The target is a transcriptional regulator with an XRE-family helix-turn-helix domain, from Desulfobacterales: MAVFADELKRLRQAKQVSTAEAARAVGIPQSRYSELERGVRVAGEGQIERLEKYYEVDAGTLAALMQKQWDELMQAVAA

The binder is an antibody Fv, shown as its starting heavy-chain and light-chain variable domains: VH: EVQLVESGGGLVQPGGSLRLSCAASEITISKSWMRWVRQAPGKGLEWVSDIDLDGNILYADSVKGRFSISRDNSKNTMYLQMSDLRAEDTAVYYCARDGFDFFVKMDVWGQGTTVTVSS VL: DIQMTQSPASLSASVGDRVTISCQASQDIYEYLNWYQHKPGRAPKLLIFDATRLQTGVPSRFSGSGSGTHFTLTISSLQPEDIATYYCLQEGSDPYTFGGGTKVEIK

In silico complex, binder last:
């Protein structure tokens, strides 16, 4: 389960936009945006800030989910 | 070992066509961010094309309309179909695996294949 | 298309010197700038991605800085194995574009 990636996808689908449209709007190249939604990429601070603004969530909301997803991945790898 | 091996380079006349191949081992190309980069003799690096995890494709302006990138899942191979070749397309062509996997930034390159466009 | 102006085109420095290479983008590319090292007869090698993030296995003497339109690659203490040509690549806006390269040599 990829809590950041899943929430990102949910937010985009709620806006009814494609990954290409969302990526363009937030200034993230489309391939990089796709990696975020697939849960394989670690989002940078600048990317997270632009995503929070675009999806109109409180500052720090998506940052916390990225940290949680990273922690869960590290726990699974360690098992 | 993850490896990329380019092939299909050679000598071709202006206006001709070639298909370059990039065969992969120990990665699945079909959902990987893949890239072509070239270097003409005595020149710097030039980005040519990307295909992303979802199959979205980007091309450099200098090759748009003449080059076509694709993947064949059954052979785990990426292709660059080059048409209407010109002298300025003469270069060493590299394929690369870019993007991320398991939160790790990927940086795997082939050794390159040479295309020479000459009368 | 975004033009990347890389400087200097070449430099010569002594072992142990601090070396700085710059790239200037004609438009805002946020943090989407990579630095590559390219040695003759070898494939390019990624050093820095997203302007400041060090690639796994790259020595810590390499660092990147900048955002927006101005970016630098710094080698804090040049080593003999750092002889190469260095390139920036912007990935902020398609089509992606390399800088012209900086050839680094040891005196």
């Amino acid at each position: 389960m990829a809590v950041f990636a899943d929430e990102l996808k949910r937010l985009r689908q709620a806006k009814q936009v494609s990954t290409a449209e969302a990526a363009r709007a937030v200034g993230i190249p489309q391939s990089r945006y796709s990696e975020l939604e697939r849960g394989v990429r670690v989002a940078g601070e600048g990317q997270i800030e632009r995503l929070e603004k675009y999806y109109e969530v409180d500052a720090g909301t998506l940052a916390a989910l990225m940290q949680k997803q990273w922690d869960e991945l590290m726990q699974a790898v360690a098992a | 070992e993850v490896q990329l091996v380019e092939s299909g380079g050679g000598l071709v006349q202006p206006g001709g066509s070639l298909r370059l191949s990039c065969a992969a081992s120990e990665i699945t190309i079909s959902k990987s961010w893949m890239r072509w980069v070239r270097q003409a003799p005595g020149k710097g690096l030039e980005w040519v094309s990307d295909i992303d995890l979802d199959g979205n494709i980007l091309y450099a302006d200098s090759v748009k309309g003449r080059f076509s990138i694709s993947r064949d899942n059954s052979k785990n191979t990426m292709y660059l179909q080059m048409s209407d070749l010109r002298a300025e397309d003469t270069a060493v062509y590299y394929c690369a695996r870019d993007g991320f996997d398991f939160f790790v930034k990927m940086d795997v390159w082939g050794q390159g294949t040479t295309v020479t466009v000459s009368s | 298309d975004i033009q990347m102006t890389q400087s200097p085109a070449s430099l010569s420095a002594s072992v142990g010197d601090r070396v700085t290479i710059s790239c200037q983008a004609s438009q805002d590319i946020y943090e989407y700038l990579n630095w590559y090292q390219h040695k003759p007869g070898r494939a390019p090698k990624l050093l820095i991605f997203d302007a400041t993030r060090l690639q796994t296995g790259v020595p810590s003497r390499f660092s990147g800085s900048g955002s927006g339109t101005h970016f630098t690659l710094t080698i804090s203490s040049l080593q003999p194995e750092d002889i190469a040509t260095y390139y920036c690549l912007q990935e902020g806006s398609d089509p992606y574009t390399f800088g012209g390269g900086t050839k680094v040599e040891i005196k």

Residues are numbered sequentially along each chain as shown. The structures here, and every verdict on binding, are computed inferences rather than laboratory observations.

The site combines helical residues with a loop. Target Ser31, Arg32, Glu35 and Arg38 face heavy-chain Trp33, Asp52, Leu53 and Asp54. Heavy-chain Phe103 lies against a largely hydrophobic patch including target Val40, Val42, Trp70 and Leu73. The light chain covers target Gly27, Ile28, Pro29, Gln47 and Arg50, mainly through Tyr30, Glu31 and Tyr32. Target Arg32, Arg38, Arg41 and Arg50 make much of the surface positively charged, and several binder acids answer them.

**Trial 1**

Q: If heavy-chain Asn56Leu + light-chain Arg53Val + light-chain Glu91Trp were adopted, would it be worth keeping for binding purposes?

A: No, predicted binding declines, and the parent sequence stays unchanged. In the parent, light-chain Glu91 forms a salt bridge with target Arg32. Light-chain Arg53 sits near target Arg41, a like-charged neighbor, and heavy-chain Asn56 makes only slight contact with target Gln30. The model finds no reliable placement for the variant, so its new contacts cannot be read. Losing the acid at light-chain 91 may contribute, since Trp cannot pair with Arg32 by charge, but the three substitutions are not separated.

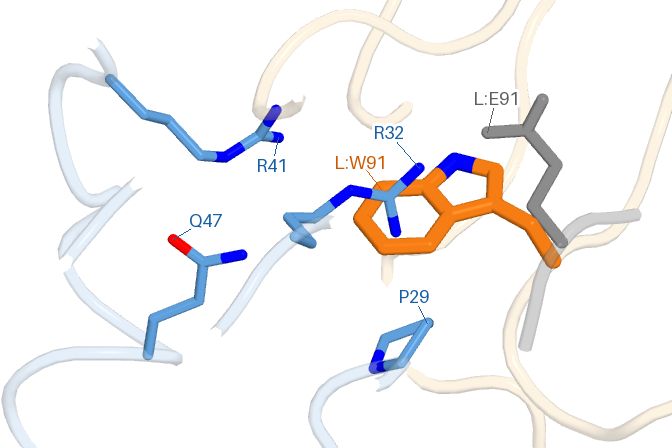
Light-chain Glu91Trp, with the old side chain gray, the new one orange and target Pro29, Arg32, Arg41 and Gln47 blue, laid onto the earlier design's pose. Throughout, dashed lines are the polar contacts of just the one model drawn; a bond that most other predictions lack is treated as absent in the text.

**Trial 2**

Q: Could light-chain Tyr32Gly cost the binder some of its grip on the target?

A: Yes, the modelled grip loosens, and the parent sequence is kept. Light-chain Tyr32 packs against target Ile28, Pro29 and Arg32, and its side chain hydrogen-bonds to the backbone of Gly27 and to Gln47 and Arg50. Gly has no side chain to do any of this. That loss probably explains the decline, although the variant's own binding arrangement is uncertain.

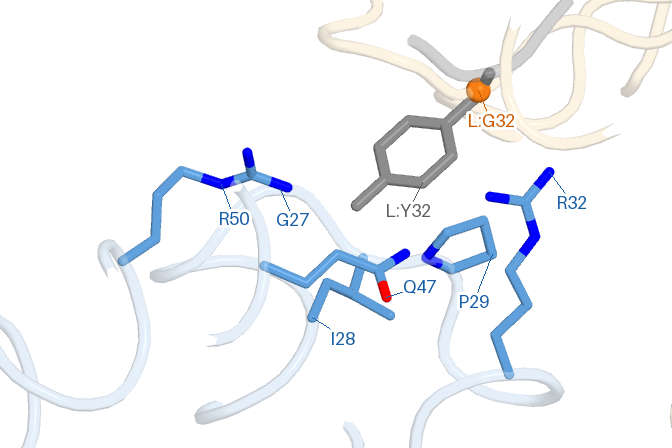
Light-chain Tyr32Gly beside target Gly27, Ile28, Pro29, Arg32, Gln47 and Arg50.

**Trial 3**

Q: How would light-chain Glu31Gly change the interaction with the target?

A: It is predicted to weaken it, so Glu31 remains in the parent sequence. This light-chain acid forms a salt bridge with target Arg50. Gly removes the negative charge, which likely leaves Arg50 without its partner there. No dependable pose emerges for the variant to show whether anything else compensates.

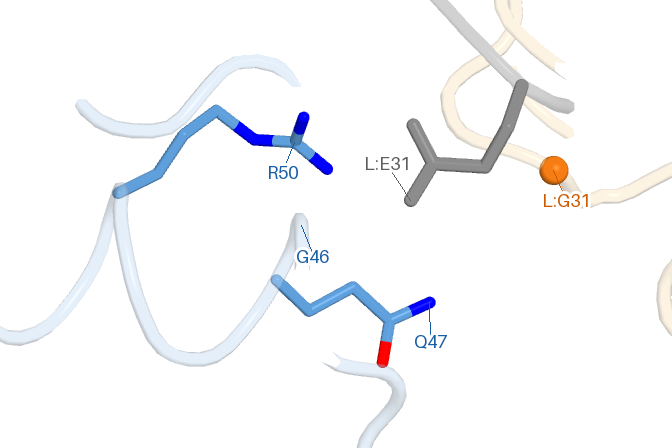
Light-chain Glu31Gly beside target Gly46, Gln47 and Arg50.

**Trial 4**

Q: Evaluate how heavy-chain Phe102Val + heavy-chain Phe103Tyr + light-chain Glu91Pro affects this binder compared with the parent sequence.

A: It probably underperforms the parent, which therefore carries forward as it was. Heavy-chain Phe103 packs broadly, from target Gly39 through Val42 and across Met66, Gln69, Trp70 and Leu73, and shares a backbone-to-backbone hydrogen bond with Val40. Heavy-chain Phe102 only grazes Val40 and Leu73, while light-chain Glu91 pairs with Arg32. Tyr keeps the ring at 103 but adds a polar hydroxyl, which may suit this greasy patch less well. With three substitutions and no trustworthy variant pose, the blame cannot be assigned.

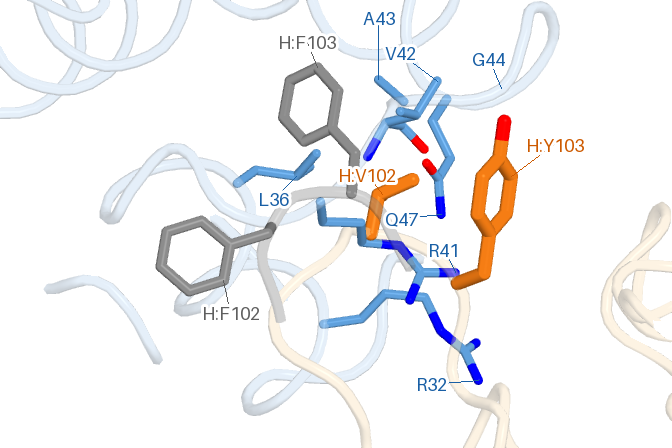
Heavy-chain Phe103Tyr and Phe102Val laid onto the earlier design's pose, near target Arg32, Leu36, Arg41, Val42, Ala43, Gly44 and Gln47.

**Trial 5**

Q: What is the net effect on binding when the parent sequence is altered to give the heavy-chain Asn56Thr + Phe102Glu + Phe103Asn variant?

A: A net loss in predicted binding; none of the three is retained. The old contacts at heavy-chain 102 and 103 are those described in trial 4, and Asn56 again contributes only a light touch on target Gln30. Glu and Asn replace two hydrophobic rings with polar side chains, a plausible mismatch for the patch around target Trp70 and Leu73. The model cannot place this variant with assurance, and the separate effects remain unknown.

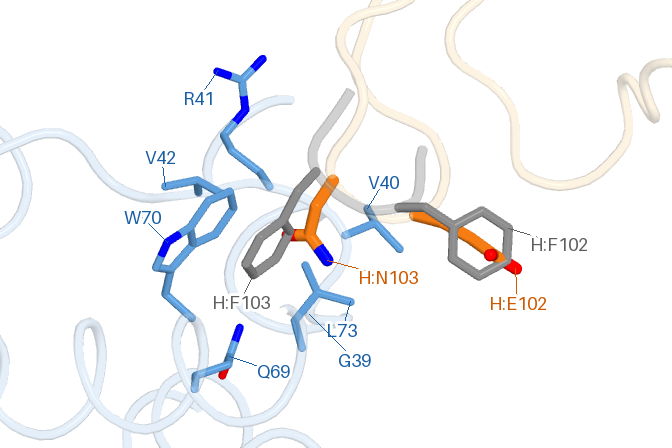
Heavy-chain Phe103Asn and Phe102Glu beside target Gly39, Val40, Arg41, Val42, Gln69, Trp70 and Leu73.

**Trial 6**

Q: If light-chain Tyr32Asp were adopted, would it be worth keeping for binding purposes?

A: No, binding is expected to decline, and Tyr32 stays in the parent sequence. The ring packs on target Ile28, Pro29 and Arg32, alongside the hydrogen bonds to Gly27, Gln47 and Arg50. Asp brings a negative charge near arginines but no aromatic surface. The likely inference is that charge alone does not replace the ring here, though the new contacts are not resolved with confidence.

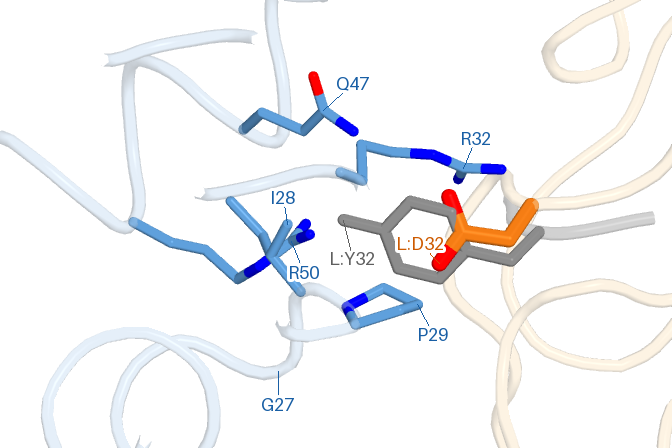
Light-chain Tyr32Asp beside target Gly27, Ile28, Pro29, Arg32, Gln47 and Arg50.

**Trial 7**

Q: Could heavy-chain Lys105Tyr + light-chain Tyr32Phe + light-chain Gly92Tyr cost the binder some of its grip on the target?

A: No, the predicted grip tightens by a large margin, and all three substitutions enter the parent sequence. Heavy-chain Lys105 sat near like-charged target Arg41; Tyr105 instead makes slight contact with Arg32. Light-chain Phe32 gives up the hydrogen bonds of Tyr32 but still packs on target Ile28, Pro29 and Gln47. Light-chain Tyr92 packs on Gly27 and Pro29, where Gly92 had only grazed Pro29. Elsewhere, heavy-chain Phe103 gains packing on Met74 and light-chain Glu31 a hydrogen bond to Gln47, while heavy-chain Asp54 loses its hydrogen bond to Ser34. Added aromatic surface and relief of a charge clash may both help, but the trial does not divide the credit.

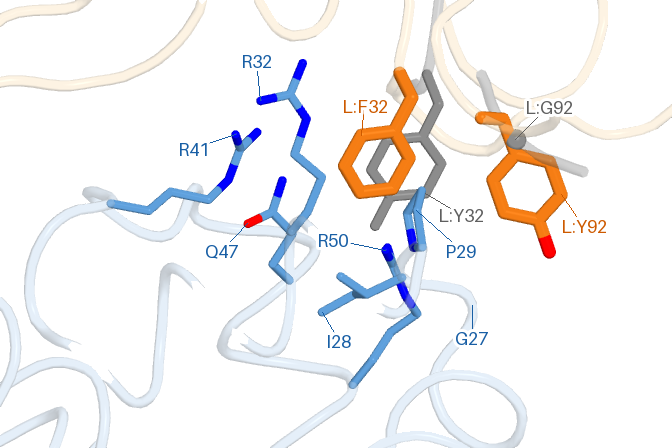
Light-chain Tyr32Phe and Gly92Tyr beside target Gly27, Ile28, Pro29, Arg32, Arg41, Gln47 and Arg50.

**Trial 8**

Q: How would heavy-chain Phe103Ile change the interaction with the target?

A: It is predicted to strengthen it, and Ile103 joins the parent sequence. Phe103 packs on target Trp70, Leu73, Met74 and Val77. Ile103 keeps the first three, loses Val77 and gains Val42. A compact, fully hydrophobic side chain probably suits this patch, although the contact list alone does not show why it should surpass Phe.

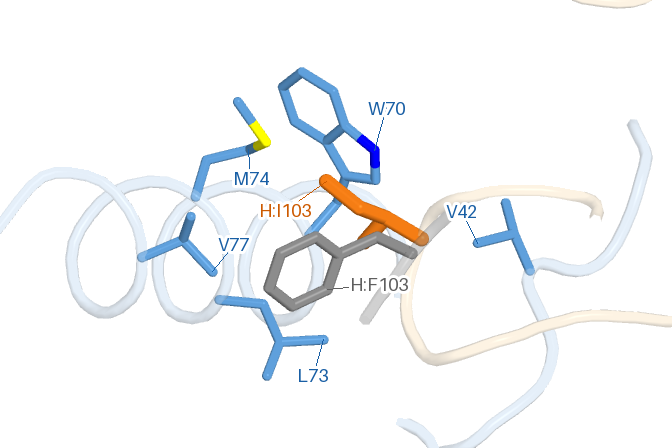
Heavy-chain Phe103Ile beside target Val42, Trp70, Leu73, Met74 and Val77.

**Trial 9**

Q: Evaluate how heavy-chain Asp52Glu + heavy-chain Leu53Met + light-chain Glu91Arg affects this binder compared with the parent sequence.

A: It probably underperforms by a wide margin, so the parent is unchanged. Heavy-chain Asp52 hydrogen-bonds to and packs on target Ser31, Leu53 packs on Glu35, and light-chain Glu91 pairs with Arg32. Arg91 would put positive charge where an acid met an arginine, a likely source of repulsion. The two heavy-chain changes are milder in character, but they are not tested apart, and the variant has no reliable pose.

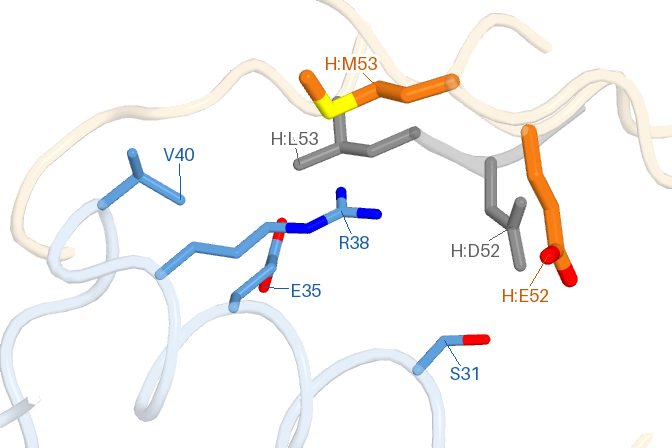
Heavy-chain Leu53Met and Asp52Glu laid onto the earlier design's pose, near target Ser31, Glu35, Arg38 and Val40.

**Trial 10**

Q: What is the net effect on binding when the parent sequence is altered to give the light-chain Asp50Lys variant?

A: A large net loss in predicted binding, and Asp50 is retained. This light-chain acid forms a salt bridge with target Arg41 and a hydrogen bond to Gln47. Lys reverses the charge, so attraction to Arg41 likely becomes repulsion. The model offers no firm arrangement for the variant.

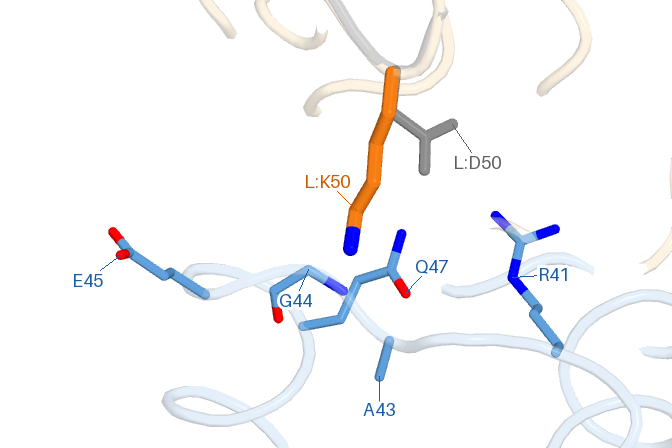
Light-chain Asp50Lys laid onto the earlier design's pose, near target Arg41, Ala43, Gly44, Glu45 and Gln47.

**Trial 11**

Q: If light-chain Glu31Gln were adopted, would it be worth keeping for binding purposes?

A: No, binding is predicted to decline sharply, and Glu31 stays. In the parent, it packs on and hydrogen-bonds to target Gln47 and forms a salt bridge with Arg50. Gln is similar in size and still polar, but neutral. The missing charge is therefore the likeliest cause, even though the variant's contacts cannot be read with confidence.

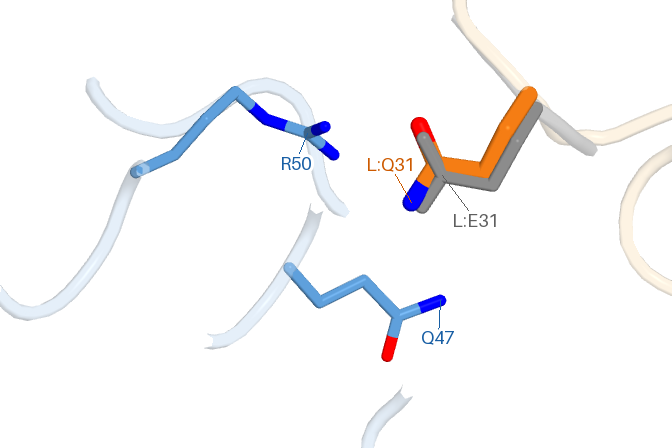
Light-chain Glu31Gln laid onto the earlier design's pose, near target Gln47 and Arg50.

**Trial 12**

Q: Could light-chain Tyr30Val + Glu31Tyr + Asp50Tyr cost the binder some of its grip on the target?

A: Yes, the modelled grip loosens greatly, and the parent sequence keeps all three original residues. Light-chain Tyr30 packs on target Gly27 and Arg50, Glu31 engages Gln47 and Arg50, and Asp50 engages Arg41 and Gln47. The variant removes two acids facing arginines, which probably matters. It also swaps an aromatic ring for smaller Val, and without a settled pose the shares cannot be separated.

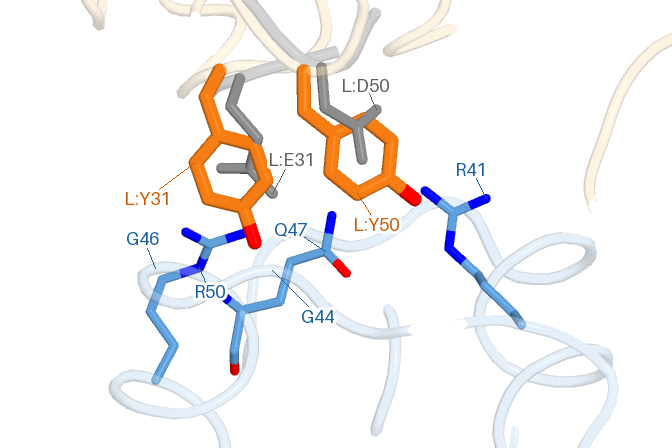
Light-chain Asp50Tyr and Glu31Tyr laid onto the earlier design's pose, near target Arg41, Gly44, Gly46, Gln47 and Arg50.

**Trial 13**

Q: How would heavy-chain Trp33His + Leu58Tyr + Gly99Ala change the interaction with the target?

A: It is predicted to strengthen it, and all three substitutions are carried forward. Heavy-chain Trp33 packed on target Ser31, Arg32 and Glu35; His33 instead hydrogen-bonds to Glu35. Tyr58 makes slight contact with Ser31, where Leu58 had no steady contact. Ala99 hydrogen-bonds to Arg41 through its backbone, whereas Gly99 only grazed Arg32. Around them, heavy-chain Leu53 gains packing on Arg38, Asp54 regains its hydrogen bond to Ser34, and Asp98 moves its salt bridge from Arg32 to Arg41. Polar pairing may be compensating for lost Trp packing, but no single substitution earns the credit.

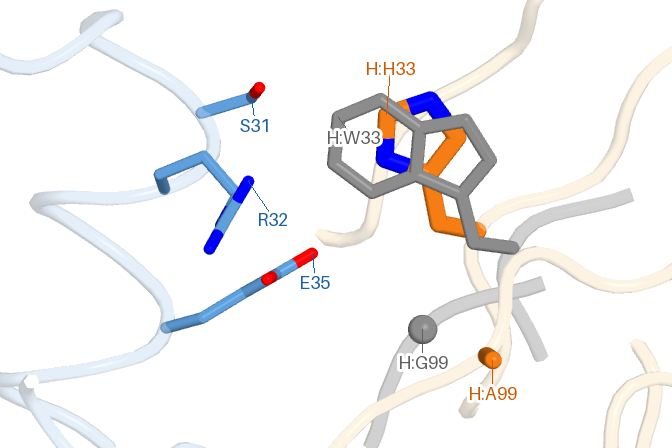
Heavy-chain Trp33His and Gly99Ala beside target Ser31, Arg32 and Glu35.

**Trial 14**

Q: Evaluate how heavy-chain Leu53Asp affects this binder compared with the parent sequence.

A: It probably underperforms, and Leu53 remains. Leu53 packs on target Glu35 and Arg38. Asp53 gains a salt bridge with Arg38 but sits near Glu35, another negative charge. That repulsion, with the lost packing, likely outweighs the new pairing. Heavy-chain Asp54 also loses its hydrogen bond to Ser34, and Ala99 its backbone hydrogen bond to Arg41.

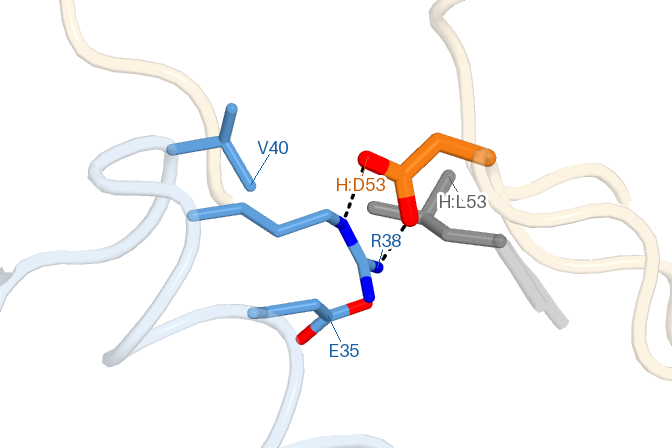
Heavy-chain Leu53Asp beside target Glu35, Arg38 and Val40.

**Trial 15**

Q: What is the net effect on binding when the parent sequence is altered to give the heavy-chain Leu53Ile variant?

A: Essentially no net effect is predicted, so the parent sequence is left with Leu53. Both side chains pack on target Glu35 and Arg38. They are similarly sized and hydrophobic, which fits the near-equal result.

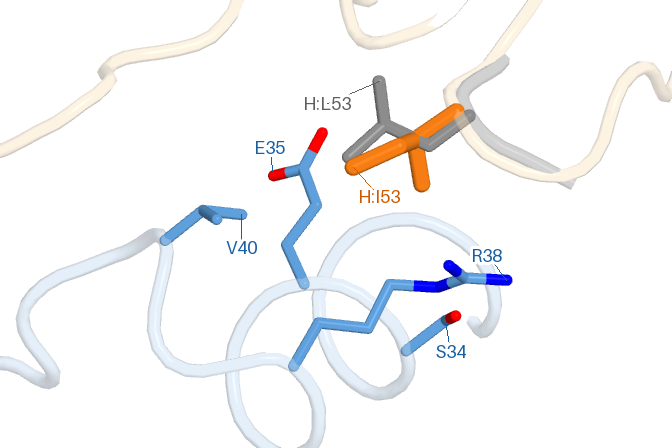
Heavy-chain Leu53Ile beside target Ser34, Glu35, Arg38 and Val40.

**The overall best**

The best design is the parent sequence left by trial 13, predicted to bind far better than the start. It carries heavy-chain Trp33His, Leu58Tyr, Gly99Ala, Phe103Ile and Lys105Tyr, with light-chain Tyr32Phe and Gly92Tyr: VH: EVQLVESGGGLVQPGGSLRLSCAASEITISKSHMRWVRQAPGKGLEWVSDIDLDGNIYYADSVKGRFSISRDNSKNTMYLQMSDLRAEDTAVYYCARDAFDFIVYMDVWGQGTTVTVSS VL: DIQMTQSPASLSASVGDRVTISCQASQDIYEFLNWYQHKPGRAPKLLIFDATRLQTGVPSRFSGSGSGTHFTLTISSLQPEDIATYYCLQEYSDPYTFGGGTKVEIK

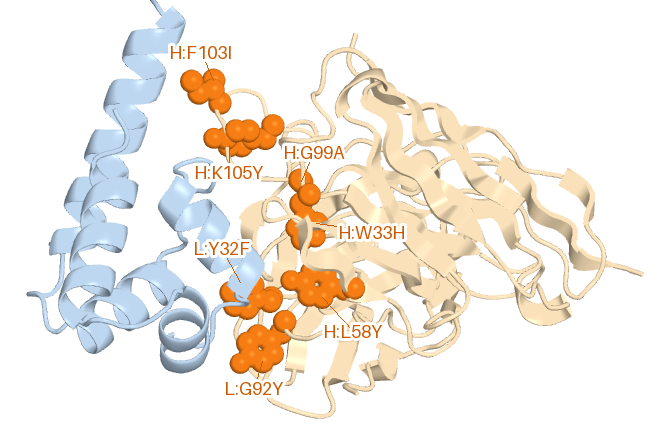
The whole final complex, with the target pale blue, the binder pale orange and the side chains that differ from the start as orange spheres.

**What this target wants from a binder**

Q: Which positions carry the interface, what should they hold, and what should be avoided?

A: The predictions favor acids facing the target's arginines. Light-chain Glu31 is the clearest case: Gly and neutral Gln both lose when tested alone. Light-chain Asp50 should not become Lys. Light-chain Glu91 is less certain, because every replacement there came with other changes.

They favor an aromatic residue at light-chain 32, near target Ile28 and Pro29. Gly and Asp fail there alone, while Phe succeeds in company with Tyr at light-chain 92. At heavy-chain 103, a hydrophobic side chain suits the patch around target Trp70, Leu73 and Met74. Ile improves on Phe by itself; Tyr and Asn appear only in losing combinations.

Heavy-chain 53 favors Leu or Ile against target Glu35 and Arg38, and disfavors Asp. Heavy-chain His33, Tyr58, Ala99 and Tyr105 belong to winning combinations, so their individual value remains open. Heavy-chain Asp54, which engages Ser34 and Arg38 in the final model, was never varied; keeping it is reasonable but untested.